The target is a redox disulfide domain protein from Bacillota, associated with the hybrid cluster protein. Its binding site spans helical surface and neighbouring loops.

Target sequence: MYRKKNTNTLQRCLEEEIIMLKSILKKFEDMNDTVTQDMLVGDIVRLHPEVVDTLLAQGMHCLGCPSSQKESLANACMVHGLDPEKITTAVNVAIQANKQ

The binder is an antibody Fv, with heavy (HC) and light (LC) chains each numbered sequentially. Residues without a chain label belong to the target.

Starting design: VH: EVQLVESGGGLVQPGGSLRLSCEASEITISEYNMNWVRQAPGKGLEWVSIIYANGYIKYADSVKGRFTISRDNSKNTMYLQMNSLRAEDTAVYYCARLERFDSRMFWGQGTLVTVSS VL: QSVLTQPPSVSAAPGQKVTISCSGSSSIIENYSISWYQQLPGTAPKLLIYDNNKRASGIPDRFSGSKSGTSATLGITGLQTGDEADYYCGTYDIGRNRAVFGGGTKLTVL

The two are predicted to dock like this:
Amino acid sequence: MYRKKNTNTLQRCLEEEIIMLKSILKKFEDMNDTVTQDMLVGDIVRLHPEVVDTLLAQGMHCLGCPSSQKESLANACMVHGLDPEKITTAVNVAIQANKQ
Amino acid sequence: EVQLVESGGGLVQPGGSLRLSCEASEITISEYNMNWVRQAPGKGLEWVSIIYANGYIKYADSVKGRFTISRDNSKNTMYLQMNSLRAEDTAVYYCARLERFDSRMFWGQGTLVTVSS
Amino acid sequence: QSVLTQPPSVSAAPGQKVTISCSGSSSIIENYSISWYQQLPGTAPKLLIYDNNKRASGIPDRFSGSKSGTSATLGITGLQTGDEADYYCGTYDIGRNRAVFGGGTKLTVL
């Protein structure tokens, strides 16, 4: 893996994109409480701490792992041998139950 | 200037109750994960409770069933209702604001709770 | 019982450098963001470092953070007598939905 000479500028661009993504995800939480398979696990658990127990119970044991946090829910499910649609449904059920 | 100001501490007998308040300025508390953290005299920091921005709540096992965290967004104030107080609950209680997307935690000045006969 | 372990005390002379360690399991130190707090005598904790190595606003660059393996480290250079304080590492344990703090390290500037 090669590093480019201008890594500081690239790193700032990536950090700014991460900040923008966090702002976009906050807006989705405010407008739509539905988790989708393409959301990152780290963002899901930060936006919806109530789903942590559900994810653990479904077999996603390493929620703190860097790989889990930086992966989409779909990819994390596949790495753990879990059905992405079943897990996404369970997560959204837990979100709705917390709203009541 | 952002401030978190705790109040409601005092001297209380075992089995008694107190309600702590944390009033915030310059920020909207419902946008943050708001915590209570306590520190017994001469001891370290012990997390007590959190109310997340979305309203989800968690407690430390040592206080579960006795303490209730809440907030009133119209007053920009978080509360900790402490019931069935014990001597081991004696501590300075800090209100702490945790960012939702990074590890920054900002602390108030604290309010002293003393549980003694 | 503390998940994060810190030495109970460290000391150094004014102008010197000191490091304070924060050790834990690999699942905690490697996976979670570590923050550092300064608590001057009789005061509330104050954020120094977040996300392992980022300084909080207003914190001078003689305070630094790093993380390697199962240990995180707070570094303080150019020690001043005003740096005498207790220092805590902390993290947020996502899997248990709770904050976790080290036991604290008393820094003495001799």

All structures and binding effects here are computational predictions, with no experimental measurements behind them.

HC Tyr52 rests on target Pro49, while LC Asn97 hydrogen-bonds to that proline's backbone and touches Val52. Would HC Tyr52Phe + LC Asn97Leu be predicted to bind better or worse than the starting design?

Better, and it becomes the running best. HC Phe52 stays on Pro49, and LC Leu97 lies against Pro49 and Val52. This nonpolar patch plausibly rewards hydrophobic contact enough to offset the lost hydrogen bond, though either replacement could be responsible.

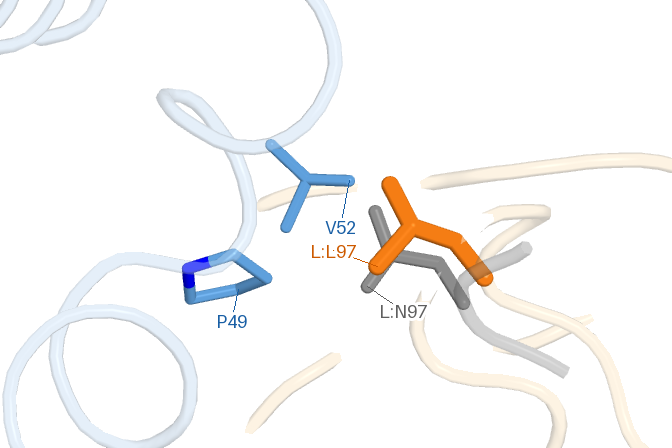
LC Asn97Leu beside target Pro49 and Val52, with the old side chain gray, the new one orange and target residues blue. Throughout, dashed lines are the polar contacts of just the one model drawn; the text goes by what most predictions agree on, which may be fewer bonds.

HC Phe101 lies against Arg46 and Leu47, and LC Ile94 against Val45. What is the predicted binding outcome of HC Phe101Val + LC Ile94Leu?

Impaired binding. LC Leu94 reaches Val45 and Arg46, and HC Tyr56 gains a hydrogen bond to Asp53, but HC Val101 only grazes Arg46. Losing the ring's broad surface may outweigh those gains.

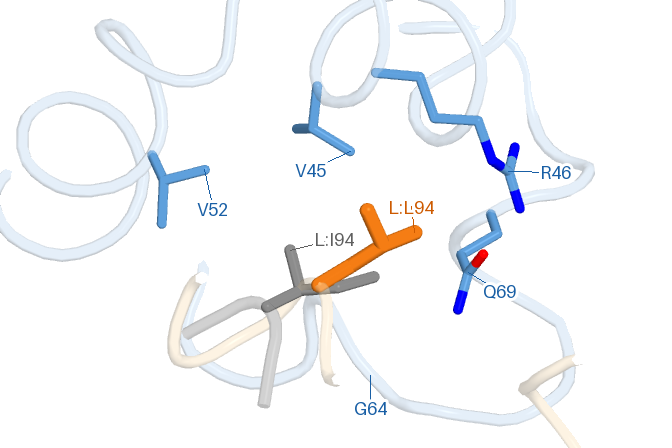
LC Ile94Leu with target Val45, Arg46, Val52, Gly64 and Gln69.

LC Leu97 covers Pro49 and Val52, while LC Arg98 has no stable target contact. With LC Leu97Asn + LC Arg98Lys, does predicted binding drop?

Yes, it drops. LC Asn97 recovers its backbone hydrogen bond, and LC Lys98 makes no lasting contact. This suggests that leucine suits the patch better, although the lysine's effect is not separated out.

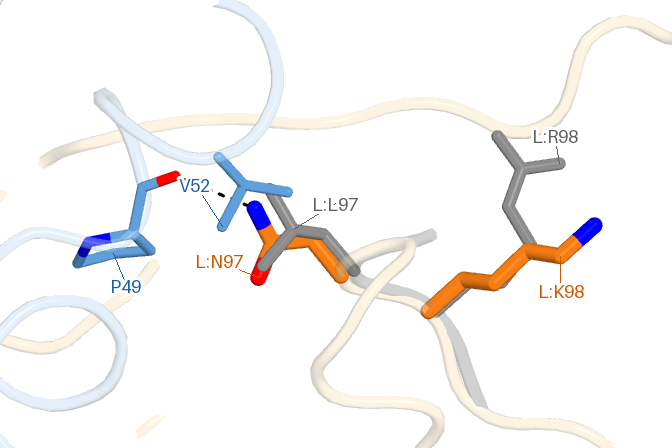
LC Leu97Asn + LC Arg98Lys near target Pro49 and Val52, with the old binder superposed on the new pose.

HC Asn54 hydrogen-bonds to Glu50, and LC Tyr32 sits against Gly64. Suppose HC Asn54Arg + LC Tyr32Lys were introduced: what would happen to binding?

It would probably weaken. The complex cannot be modelled reliably, so the new contacts are unknown. Arginine could in principle pair with Glu50, but may be too long for this spot.

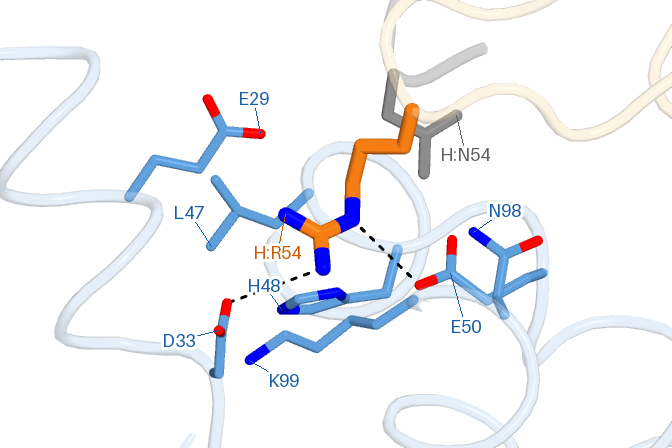
HC Asn54Arg with target residues including Leu47, His48 and Glu50.

HC Tyr56 touches Pro49, Glu50 and Asn98, and LC Tyr32 meets Gly64. Is HC Tyr56Trp + LC Tyr32Leu predicted to be a stronger binder, a weaker binder or no different?

A much weaker binder, with no dependable pose. The larger tryptophan might crowd the surface around Pro49, but the leucine may also contribute.

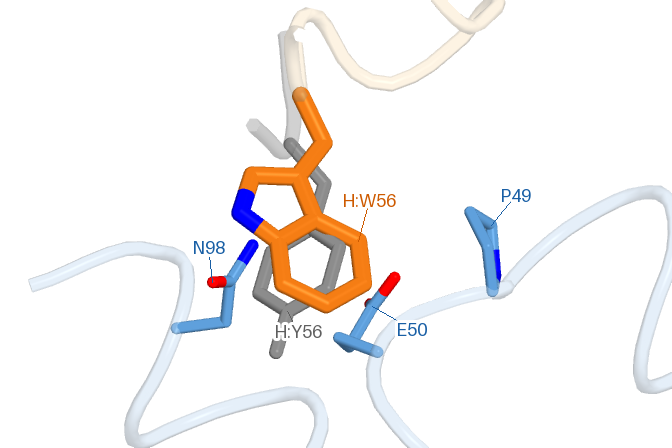
HC Tyr56Trp with target Pro49, Glu50 and Asn98.

Given HC Asn54's bond to Glu50 and LC Tyr32's contact with Gly64, would HC Asn54Asp + LC Tyr32Leu be expected to bind better or worse than the running best?

Far worse, and its placement is uncertain. Aspartate loses the amide's hydrogen-bond donor and could repel Glu50. The leucine, shared with the previous design, is also a suspect.

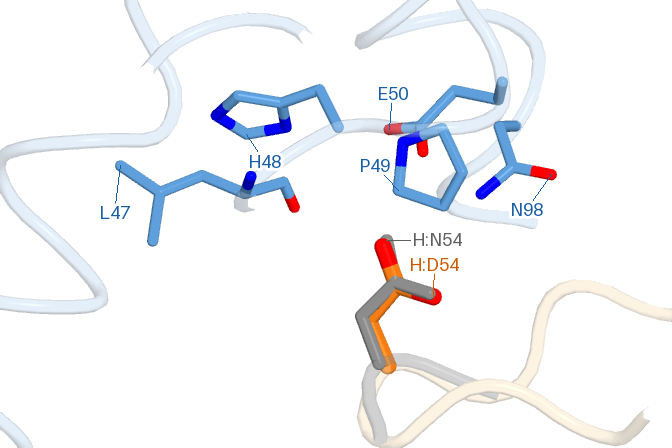
HC Asn54Asp near target Pro49 and Glu50, with the variant superposed on the earlier pose.

HC Asn54Ile + LC Leu97Val alters the residue bonded to Glu50 and the one covering Pro49 and Val52. How does predicted binding respond?

It is severely impaired, and no trustworthy pose emerges. Isoleucine's side chain cannot hydrogen-bond and valine has less reach than leucine, so both contacts may suffer.

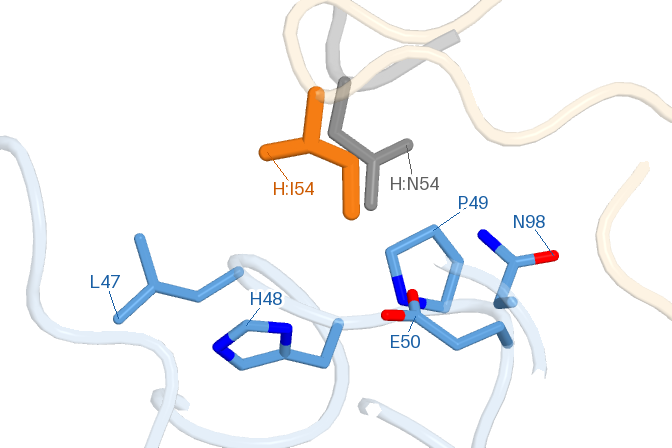
HC Asn54Ile with target Leu47, His48, Pro49, Glu50 and Asn98.

HC Phe52 rests on Pro49, and HC Phe101 on Arg46 and Leu47. Does modelled binding fall with HC Phe52Asn + HC Phe101Trp?

Yes, steeply, leaving the pose unresolved. Asparagine offers proline little nonpolar surface, and tryptophan may not fit where phenylalanine does.

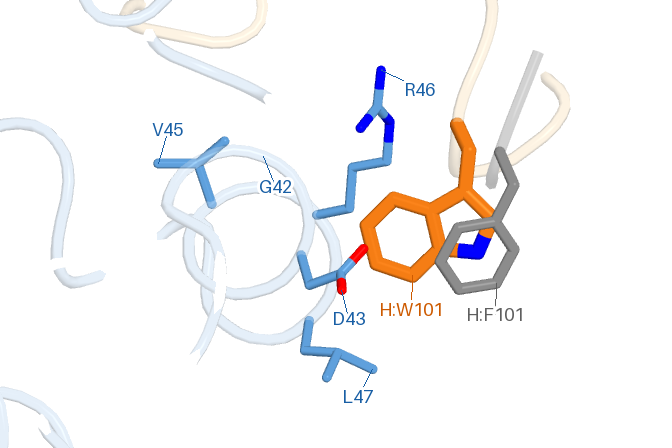
HC Phe101Trp near target Val45, Arg46 and Leu47, with the variant superposed on the earlier pose.

HC Tyr56 lies across Pro49, Glu50 and Asn98, while HC Phe101 meets Arg46 and Leu47. What would HC Tyr56Asp + HC Phe101Leu do to binding?

It would probably weaken greatly. No reliable pose shows why, but both rings are lost, and aspartate could bring an unwelcome negative charge toward Glu50.

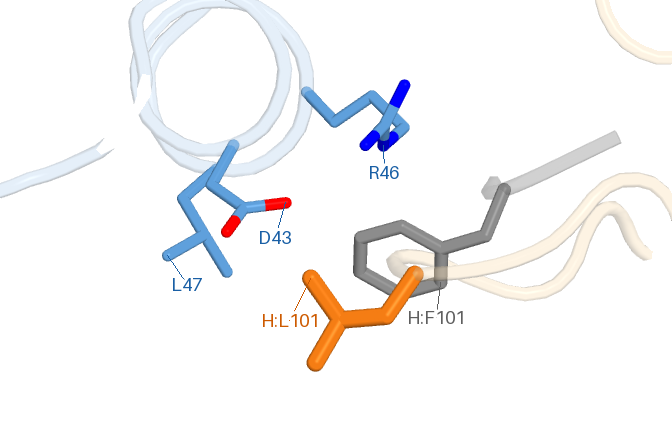
HC Phe101Leu with target Asp43, Arg46 and Leu47.

HC Asn54 bonds to Glu50, beside HC Tyr56 on Pro49, Glu50 and Asn98. Does the prediction class HC Asn54His + HC Tyr56Asn as stronger, weaker or unchanged?

Much weaker, with no convincing placement. Histidine may miss the original hydrogen-bond geometry, and asparagine probably covers less of the target than tyrosine.

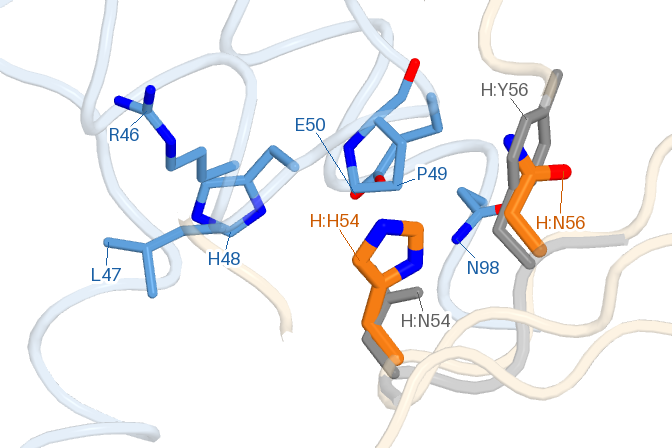
HC Asn54His + HC Tyr56Asn near target Pro49, Glu50 and Asn98, with the variant superposed on the earlier pose.

HC Arg100 only skims Glu29, Arg46 and Leu47, while LC Asn31 contacts Gly64 and Cys65. Is HC Arg100Met + LC Asn31Asp predicted to bind better or worse than the running best?

Far better, so both replacements are carried forward. The pose shifts: LC Asp31 meets Cys62, and HC Met100 brushes Val45. HC Asn54 gains contact with Pro49 and a hydrogen bond to the Leu47 backbone, HC Phe101 reaches Gly42, and LC Ile94 leaves Val45. Removing a positive charge near Arg46 may allow better seating, though neither replacement is tested alone.

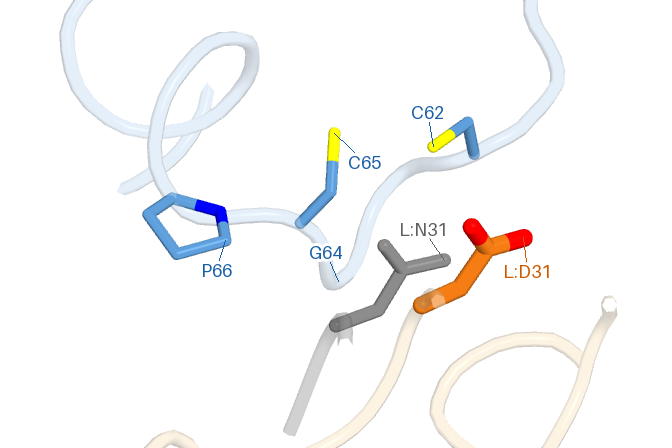
LC Asn31Asp with target Cys62, Gly64, Cys65 and Pro66.

HC Phe101 now touches Gly42, Val45, Arg46 and Gln69, and HC Phe52 remains on Pro49. What outcome is computed for HC Phe52Leu + HC Phe101Asn?

Greatly impaired binding, without a credible pose. As with the earlier replacements of these phenylalanines, the loss may reflect how well their flat rings fit.

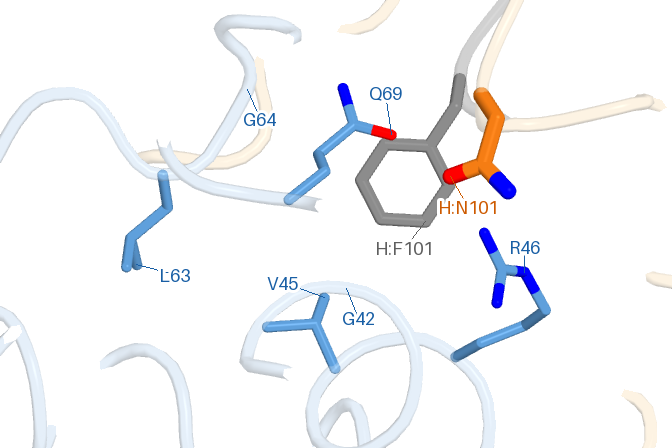
HC Phe101Asn near target Gly42, Val45, Arg46 and Gln69, with the variant superposed on the earlier pose.

HC Phe52 contacts Pro49, and LC Gly95 lies at the fringe of Val52, Asp53 and Leu56. Does HC Phe52Tyr + LC Gly95Arg lower predicted binding?

Yes, it does. HC Tyr52 keeps Pro49, LC Arg95 touches Leu56 and hydrogen-bonds to the His61 backbone, and LC Ile94 regains Val45. These contacts do not explain the decline. Possibly the loop needs glycine's flexibility, or the added hydroxyl is costly to bury.

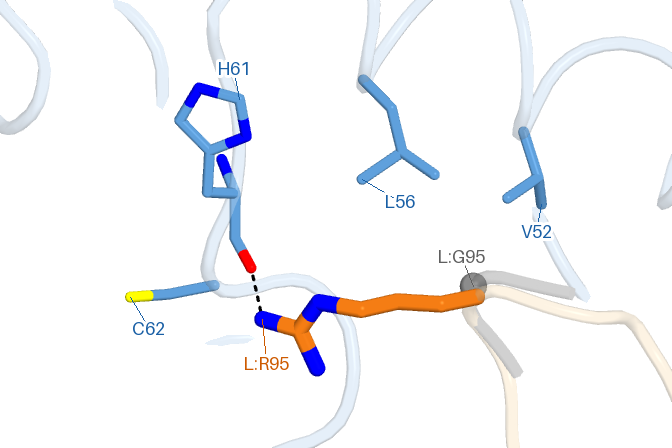
LC Gly95Arg with target Val52, Leu56, His61 and Cys62.

LC Tyr32 sits on Gly64, while LC Arg96 makes no persistent target contact. If LC Tyr32Asn + LC Arg96Ser were introduced, what would binding do?

It would likely improve, and this design becomes the running best. LC Asn32 only brushes Gly64 and LC Ser96 has no stable contact, but LC Ile94 now lies against Leu63 and Gly64. The smaller side chains may let that target loop settle closer. The tyrosine is evidently dispensable here, although lysine and leucine fared poorly with other partners in earlier designs.

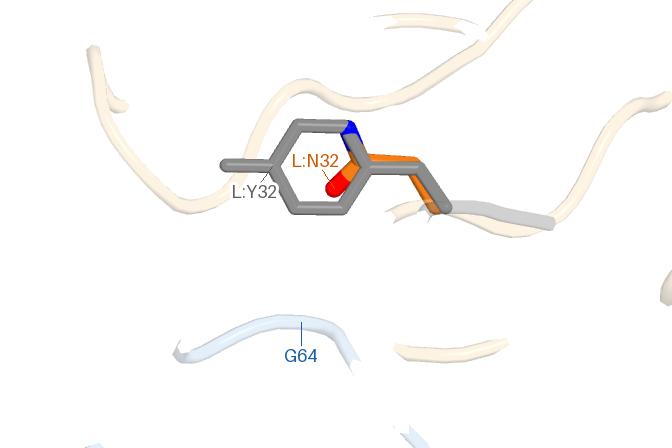
LC Tyr32Asn beside target Gly64.

Neither HC Asn33 nor LC Asn53 holds a contact with the target. Is HC Asn33Asp + LC Asn53Ser expected to be stronger, weaker or unchanged?

Essentially unchanged, so the running best stays. Neither new side chain engages the target consistently, which probably explains the small effect.

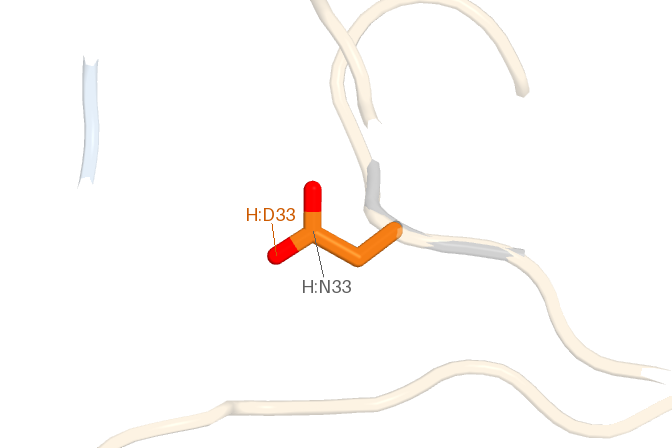
HC Asn33Asp, with no target residue near enough to be drawn.

The best design overall carries HC Tyr52Phe + HC Arg100Met + LC Asn31Asp + LC Tyr32Asn + LC Arg96Ser + LC Asn97Leu. It has a confidently modelled interface and is predicted to bind far better than the start.

Final design: VH: EVQLVESGGGLVQPGGSLRLSCEASEITISEYNMNWVRQAPGKGLEWVSIIFANGYIKYADSVKGRFTISRDNSKNTMYLQMNSLRAEDTAVYYCARLEMFDSRMFWGQGTLVTVSS VL: QSVLTQPPSVSAAPGQKVTISCSGSSSIIEDNSISWYQQLPGTAPKLLIYDNNKRASGIPDRFSGSKSGTSATLGITGLQTGDEADYYCGTYDIGSLRAVFGGGTKLTVL

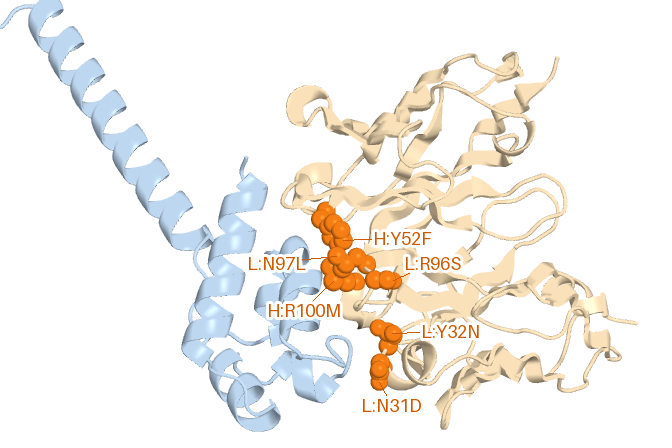
The final complex, with the target pale blue, the binder pale orange and side chains that differ from the start as orange spheres.

What does this target want from a binder? Because the replacements come in pairs, individual preferences remain inferences. The predictions favor nonpolar cover around Pro49, from the rings of HC Phe52 and HC Tyr56 and from LC Leu97, which also reaches Val52. They favor a small neutral amide at HC 54, bonding to Glu50 and the Leu47 backbone, and phenylalanine at HC 101, spanning Gly42, Val45, Arg46, Gly64 and Gln69.

Along the target's cysteine-bearing loop, they favor compact residues: LC Asp31 touches Cys62 and forms a backbone-to-backbone hydrogen bond with Cys65, while hydrophobic LC Ile94 covers Leu63 and Gly64. At the margins, they lean toward methionine at HC 100, asparagine at LC 32, glycine at LC 95 and serine at LC 96.

They argue against resizing the heavy chain's contact rings, replacing HC Asn54, putting negative charge near Glu50, or placing arginine at HC 100, LC 95 or LC 96. An extra hydrogen bond alone does not guarantee better predicted binding.